# Side-chain replacements in a minibinder against a Bacillales phage tail protein

The site on this Bacillales phage tail protein posed a mixed chemical problem. An exposed strand edge offered backbone hydrogen bonds, while the neighbouring helix and loop interspersed hydrophobic side chains with charges of both signs. A binder had to cover the nonpolar surface while accommodating those charges.

Target sequence: MNMAVIGTYGPLVFQVSSDKIQTIADVERDNKERWHNHELDGLKPVPEYIGPGLDEMSFTIEFSAFLGVNPLNEMDRLVRMSRNGEKHPLVIGGKGFGFKKWYIESVGQTIEEIDNKGRILTVKSKVKLVEDPW

Starting minibinder sequence: SKVKIRIRVADPNVLDMITRIIDRIRSHRKGSNKKSKIKVEITDTRDHVDYTIRFGKEREFDEELEKELREIGDDMEVEVEDN

Predicted structure:
């Protein structure tokens, strides 16, 4: 009955409960700054700070039939979110990453367990997000 | 030996294609002792999604299976590495 919600990315909920386990791993953030180098003949260039770039986030999520999740449905949901250009806040551990939203740049889906009837049992999905500051 | 299969598609039915590929590879048996580790990589260019299918054990792979898989995949490359 009780569940622990670890975080969200829109309709994608990271949770642990008696009926469903869907958690994230390998969370990475890459902060970007933009610079331009002005070339000088025979000398080191002059760097000029242009401004902040768009940050990137990535995480891996496991969809497992053994953990109360339908892997095919969740694979399909991620693709639809990406195709539709959905932008959502990312919340992990009760903390959001500011007021900004993130869009899906790419998804990599690895099918790791298949049963003896050909049904997909376990998928690991790596999701790459890019900041939308507007 | 290792067999890597690469498929490029722009088709909304990629999940159906994946299940058909799995079924054909899983069911293909000729009684050969020569087996390969098969890896299938699919790039969905419409939705910008990459799929990797890993089979847990080595399986038979021959020209008949390759022909069947080419009927499923549109733009397929097959690499075979013999050791």
């Amino acid at each position: 009955m009780n569940m622990a919600v670890i975080g969200t990315y829109g309709p994608l909920v990271f949770q642990v409960s008696s009926d469903k386990i869907q958690t994230i791993a390998d969370v990475e953030r890459d902060n970007k700054e933009r610079w331009h180098n002005h070339e000088l003949d025979g000398l080191k260039p002059v760097p000029e700070y242009i401004g902040p770039g768009l940050d990137e986030m990535s995480f891996t999520i496991e969809f497992s039939a053994f953990l109360g999740v339908n892997p095919l449905n969740e694979m399909d949901r991620l693709v639809r979110m990406s195709r539709n250009g959905e932008k959502h806040p990312l919340v992990i551990g009760g903390k959001g990453f500011g007021f900004k939203k993130w869009y899906i740049e790419s998804v990599g889906q690895t099918i790791e367990e298949i049963d003896n009837k050909g049904r997909i049992l376990t998928v690991k999905s790596k999701v790459k997000l890019v900041e939308d500051p507007w | 030996s290792k067999v890597k299969i690469r498929i490029r598609v722009a088709d909304p039915n990629v999940l159906d294609m994946i299940t058909r590929i799995i079924d054909r590879i899983r069911s293909h048996r000729k009684g050969s002792n020569k087996k390969s580790k098969i890896k299938v990589e699919i790039t969905d260019t419409r939705d910008h999604v990459d799929y990797t299918i890993r089979f847990g054990k080595e399986r038979e792979f021959d020209e008949e299976l390759e022909k069947e898989l080419r009927e499923i995949g549109d733009d397929m490359e097959v690499e075979v590495e013999d050791n």

All structures and outcomes came from computational prediction, and binding was never measured.

In the starting model, binder strand 3 paired with target V107, Q109 and I111. Binder helix 1 reached from target D76 to the loop around N116, and binder D47 formed a salt bridge with target R83. Each trial altered the parent sequence, meaning the best design up to that point, and was compared with it. All replacements refer to the binder.

## Helix 1 and the binder loops

In trial 1, R26E appeared to improve predicted binding. In helix 1, R26 had donated a hydrogen bond to the backbone of target N116 and rested against K117, whereas the glutamate lay against target G118. Removing a positive charge beside the target's lysine may have outweighed the lost hydrogen bond. R26E was carried forward.

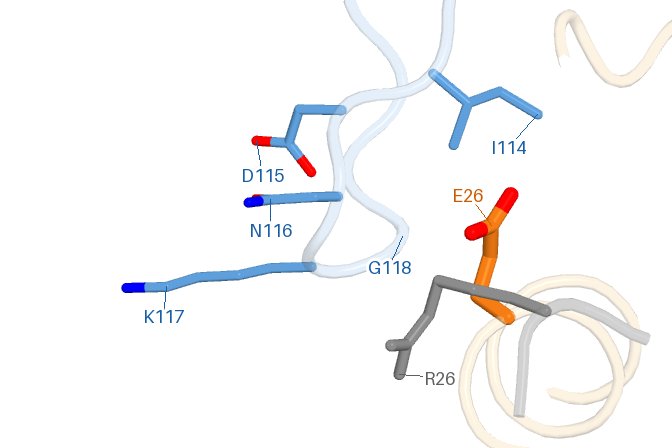
R26E beside target N116, K117 and G118, with the old side chain in gray, the new one in orange and target residues in blue. Only one of the repeated predictions is pictured each time, with dashes for its possible hydrogen bonds; the text follows the consensus of the predictions, so the two can differ.

Given L15V in trial 2, the variant was expected to fall short of the parent sequence. In helix 1, L15 had touched target M75 and D76; valine touched L72 and D76 but no longer M75. Elsewhere, binder I18 gained contact with target I111, and binder E26 left target G118. The shorter, branched side chain probably covered the target helix less well, and leucine was retained.

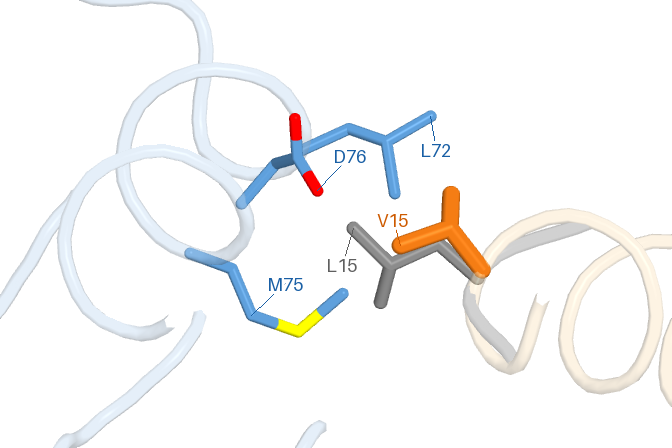
L15V with target L72, M75 and D76.

Predicted binding strength for G56K, in trial 3, seemed level with that of the parent sequence. The loop glycine had no steady partner, while lysine formed a salt bridge with target E113, and binder E26 again left target G118. Exposed ion pairs compete with water and often contribute little, which may explain why this one brought no advantage. G56K was not kept.

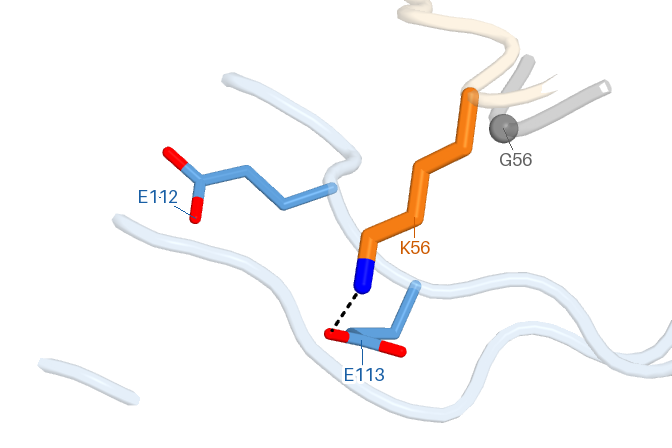
G56K with target E112 and E113.

Once L15M/R46Y/I72V was introduced in trial 4, the modelled interaction strengthened. Methionine preserved the contacts with target M75 and D76 and added L72. In a binder loop, R46 had placed a positive charge near target R83, whereas tyrosine lay against that arginine. Position 72, in binder helix 2, had no steady target contact with either side chain. Broader hydrophobic coverage and relief of repulsion were both plausible causes, but this trial could not separate them. All three replacements entered the parent sequence.

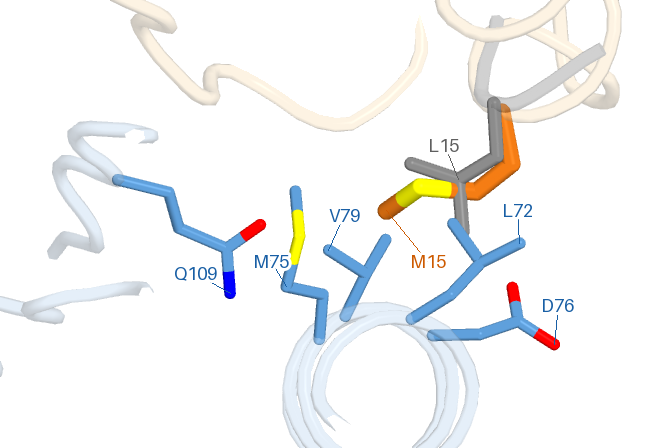
L15M with target L72, M75, D76, V79 and Q109.

In trial 5, P12Q appeared to impair predicted binding. The backbone of this loop proline had formed a hydrogen bond with target R83, and glutamine made no steady contact. The proline ring may have held the backbone in a suitable orientation, so that a more flexible residue let it drift. Proline remained.

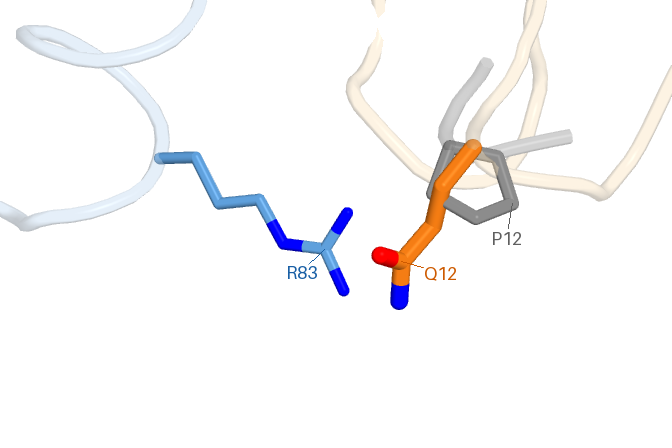
P12Q with target R83.

## Strand 3 and the binder helices

With D50M/Y51L/R54H in trial 6, the variant was expected to bind far less well than the parent sequence. All three positions lay in strand 3. D50 had made backbone hydrogen bonds with target V107 and Q109, Y51 had rested on target M75 and Q109, and R54 had touched target T110 while pairing with the backbone of I111. The variant could not be placed reliably on the target, so its contacts were unknown. Strand pairing may have been disrupted, but no single replacement could be blamed, and all were discarded.

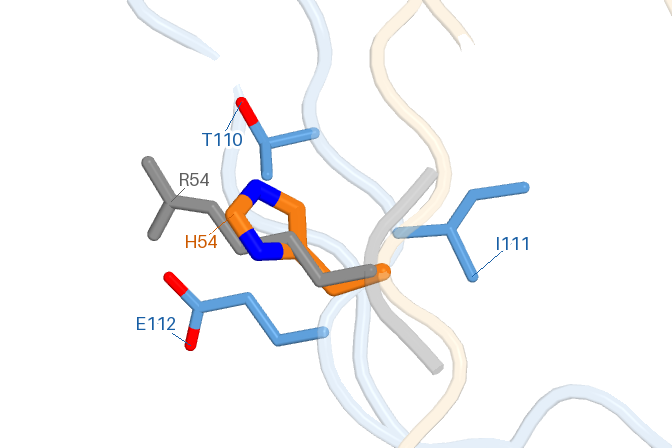
R54H with target T110, I111 and E112.

In trial 7, computed binding strength for V72I seemed to match that of the parent sequence. Neither side chain engaged the target from helix 2. This reversal suggested that the benefit in trial 4 had come from L15M, R46Y or both. Valine stayed in place.

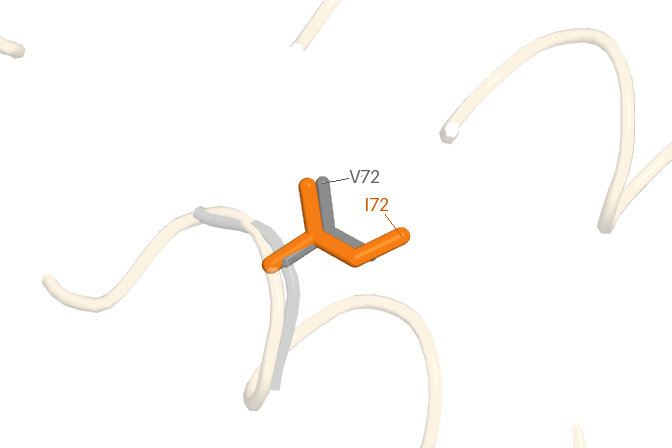
V72I, with no target residue close enough to be drawn.

When E26M was introduced in trial 8, the predicted interaction grew stronger. Glutamate had touched target G118, whereas methionine lay against N116. A flexible, uncharged side chain may have suited this loop, which carried both acidic D115 and basic K117, and should have been easier to withdraw from water than a carboxylate. E26M was carried forward.

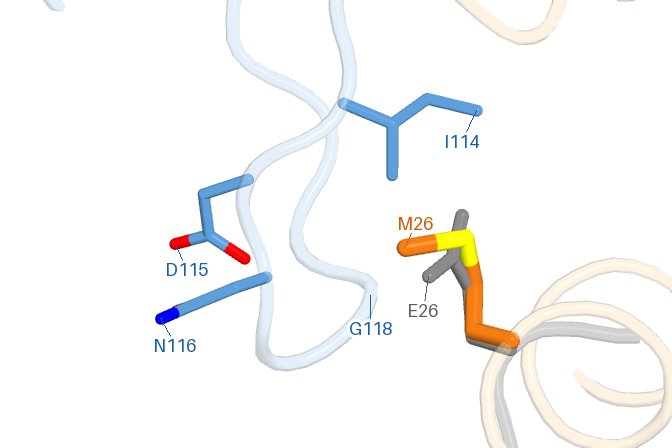
E26M with target I114, D115, N116 and G118.

D50E, in trial 9, appeared to have no effect on predicted binding. Glutamate maintained the backbone hydrogen bonds from strand 3 to target V107 and Q109. Because these involved only main-chain atoms, a slightly longer side chain of the same charge presumably mattered little. Aspartate was retained.

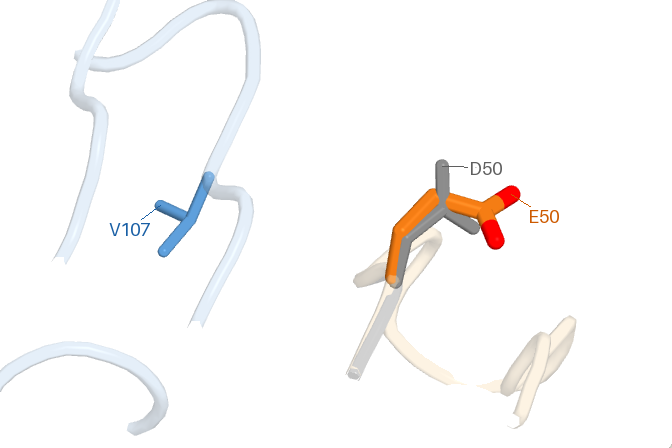
D50E with target V107.

## The two ends of helix 1

Given M15K in trial 10, the variant was expected to bind less well than the parent sequence. Lysine still touched target L72 and D76 and formed a salt bridge with the latter, but it lost M75. Binder I18 gained contact with target I111, while binder P12 and Y46 disengaged from target R83, and binder V49 from target V107. The new ion pair apparently did not compensate for these losses, and methionine was kept.

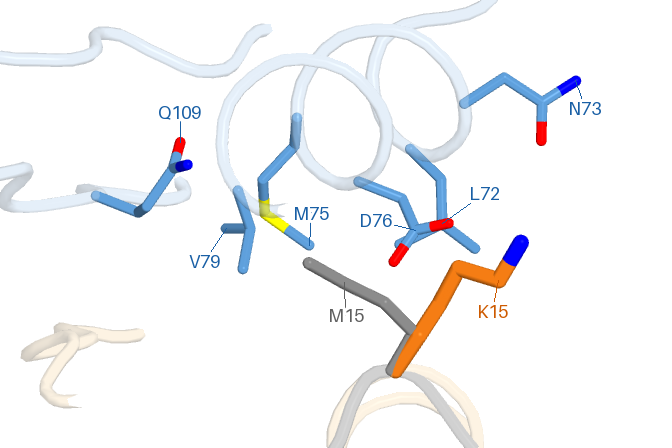
M15K with target L72, M75, D76 and neighbouring residues.

For M26K, in trial 11, predicted binding strength seemed far lower than for the parent sequence. Lysine touched target G118 instead of N116, and binder V49 lost target V107. Glutamate had also touched G118, so contacts alone did not explain so large a decline. Together with the earlier gain on removing arginine, the result suggested that a positive charge was unfavourable near target K117 and R119. M26 remained.

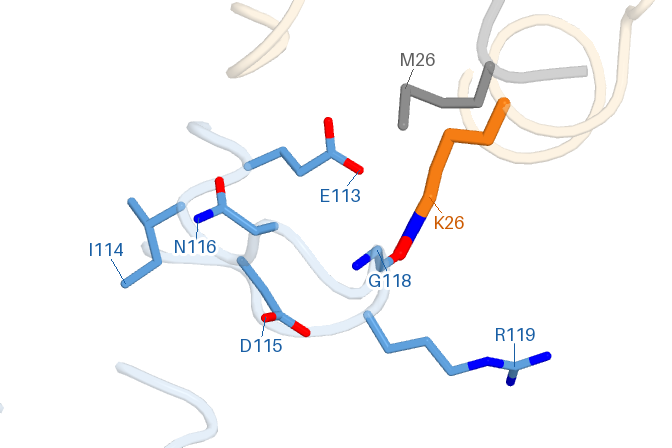
M26K with target I114, D115, N116, G118 and R119.

## The target helix and the interface margins

Once D47W was introduced in trial 12, the modelled interaction weakened. Tryptophan touched target V79 and R83, as the loop aspartate had, but could not form its salt bridge. The hydrogen bond from binder P12 to target R83 also disappeared. Aromatic bulk seemed a poor substitute for a complementary charge, and D47W was dropped.

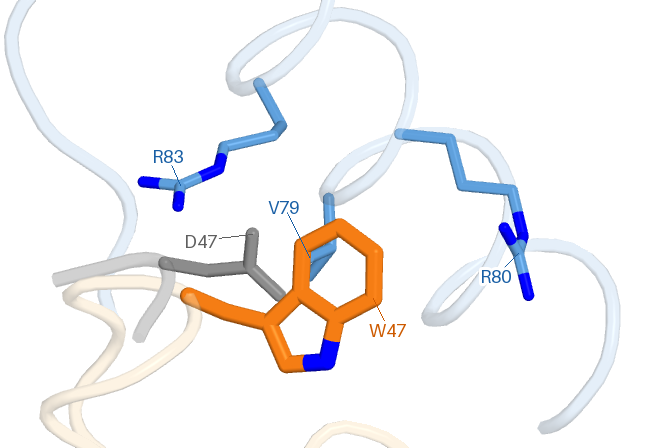
D47W with target V79, R80 and R83.

In trial 13, P12Q/M15Q/D47P appeared to reduce predicted binding. Binder Q12 lacked the hydrogen bond to target R83, and binder Q15 retained target L72 and D76 but lost M75. Proline at position 47 still touched target R83, without the salt bridge or the V79 contact. P12Q had already been unfavourable alone, so the contributions of the other two were unresolved. None was kept.

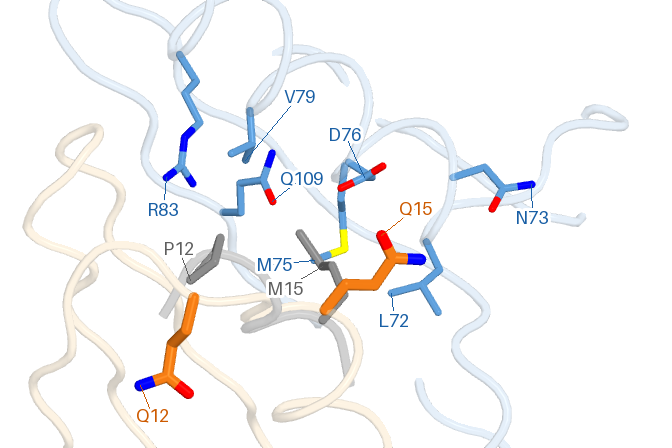
M15Q and P12Q with target L72, M75, D76, V79 and R83.

With R29K in trial 14, the variant was expected to equal the parent sequence in binding. Neither side chain made steady target contact from this loop position, and the charge was conserved, which probably left the interface undisturbed. Arginine was retained.

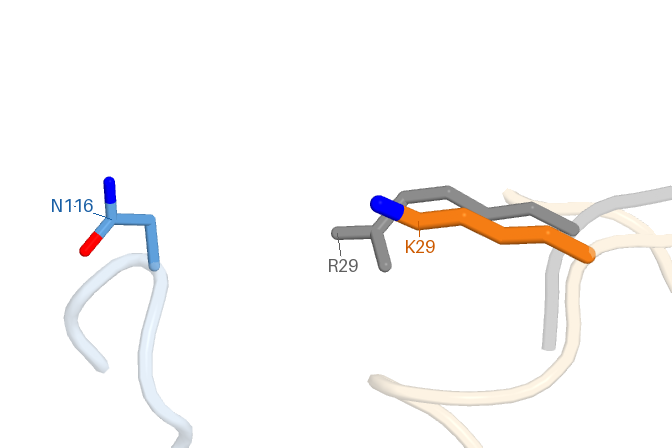
R29K with target N116.

Computed binding strength for I18F, in trial 15, seemed much lower than for the parent sequence. In helix 1, I18 had only grazed target M75, I111 and I120, whereas phenylalanine pressed against M75 and I111. Binder R54 gained a salt bridge with target E112, but binder P12 lost its bond to target R83, and binder V49 lost target V107. The rigid ring may have been too large for the space and shifted the binder. Isoleucine stayed.

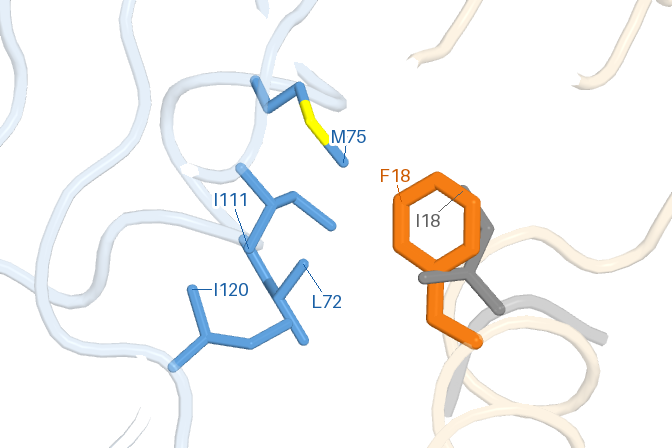
I18F with target L72, M75, I111 and I120.

After D47T was introduced in trial 16, the predicted interaction became weaker. Threonine retained target V79 but lost both the packing and the salt bridge with R83, and binder P12 again lost its hydrogen bond. Since a large and a small neutral residue had each fared worse, the aspartate's charge was the likely contributor. D47T was not adopted.

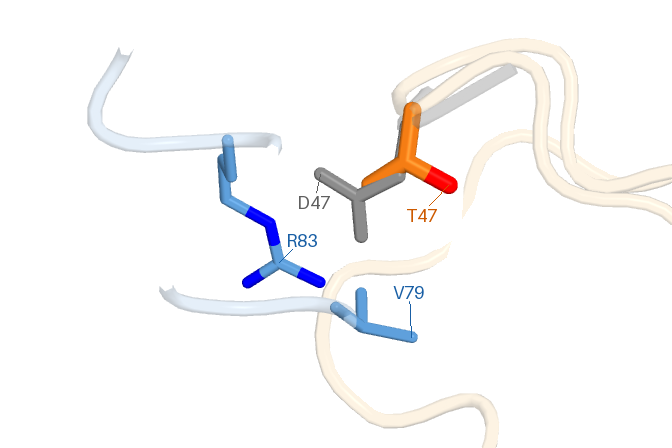
D47T with target V79 and R83.

## The interface as a whole

The best design overall came from trial 8 and carried L15M/R26M/R46Y/I72V relative to the start. It was predicted to bind far better than the starting design, with a confidently modelled interface.

Final minibinder sequence: SKVKIRIRVADPNVMDMITRIIDRIMSHRKGSNKKSKIKVEITDTYDHVDYTIRFGKEREFDEELEKELREVGDDMEVEVEDN

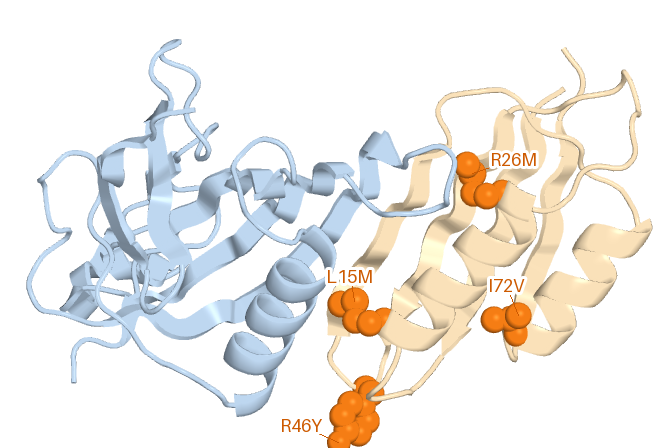
The final complex, with the target in pale blue, the binder in pale orange and side chains differing from the start as orange spheres.

The predictions favoured a binder strand paired with target V107, Q109 and I111 through the backbone at positions 50, 52 and 54. Binder V49, Y51, I53 and F55 supplied packing alongside it, and binder I22 covered target I114, G118 and I120, although none of these five was tested alone. In helix 1, the models preferred a long nonpolar side chain at position 15 that reached target M75, isoleucine over phenylalanine at 18, and uncharged methionine at 26. Around target R83, they favoured proline at binder position 12 and aspartate at 47, with tyrosine at 46 supported only in combination with L15M.

By the same predictions, the features to avoid were positive charge at binder position 26 and possibly 46, a short or charged residue at 15, aromatic bulk at 18, loss of the carboxylate at 47, and the combined strand replacement D50M/Y51L/R54H. New salt bridges from positions 15 and 56 brought no computed gain, and conservative replacements at 29, 50 and 72 made little difference.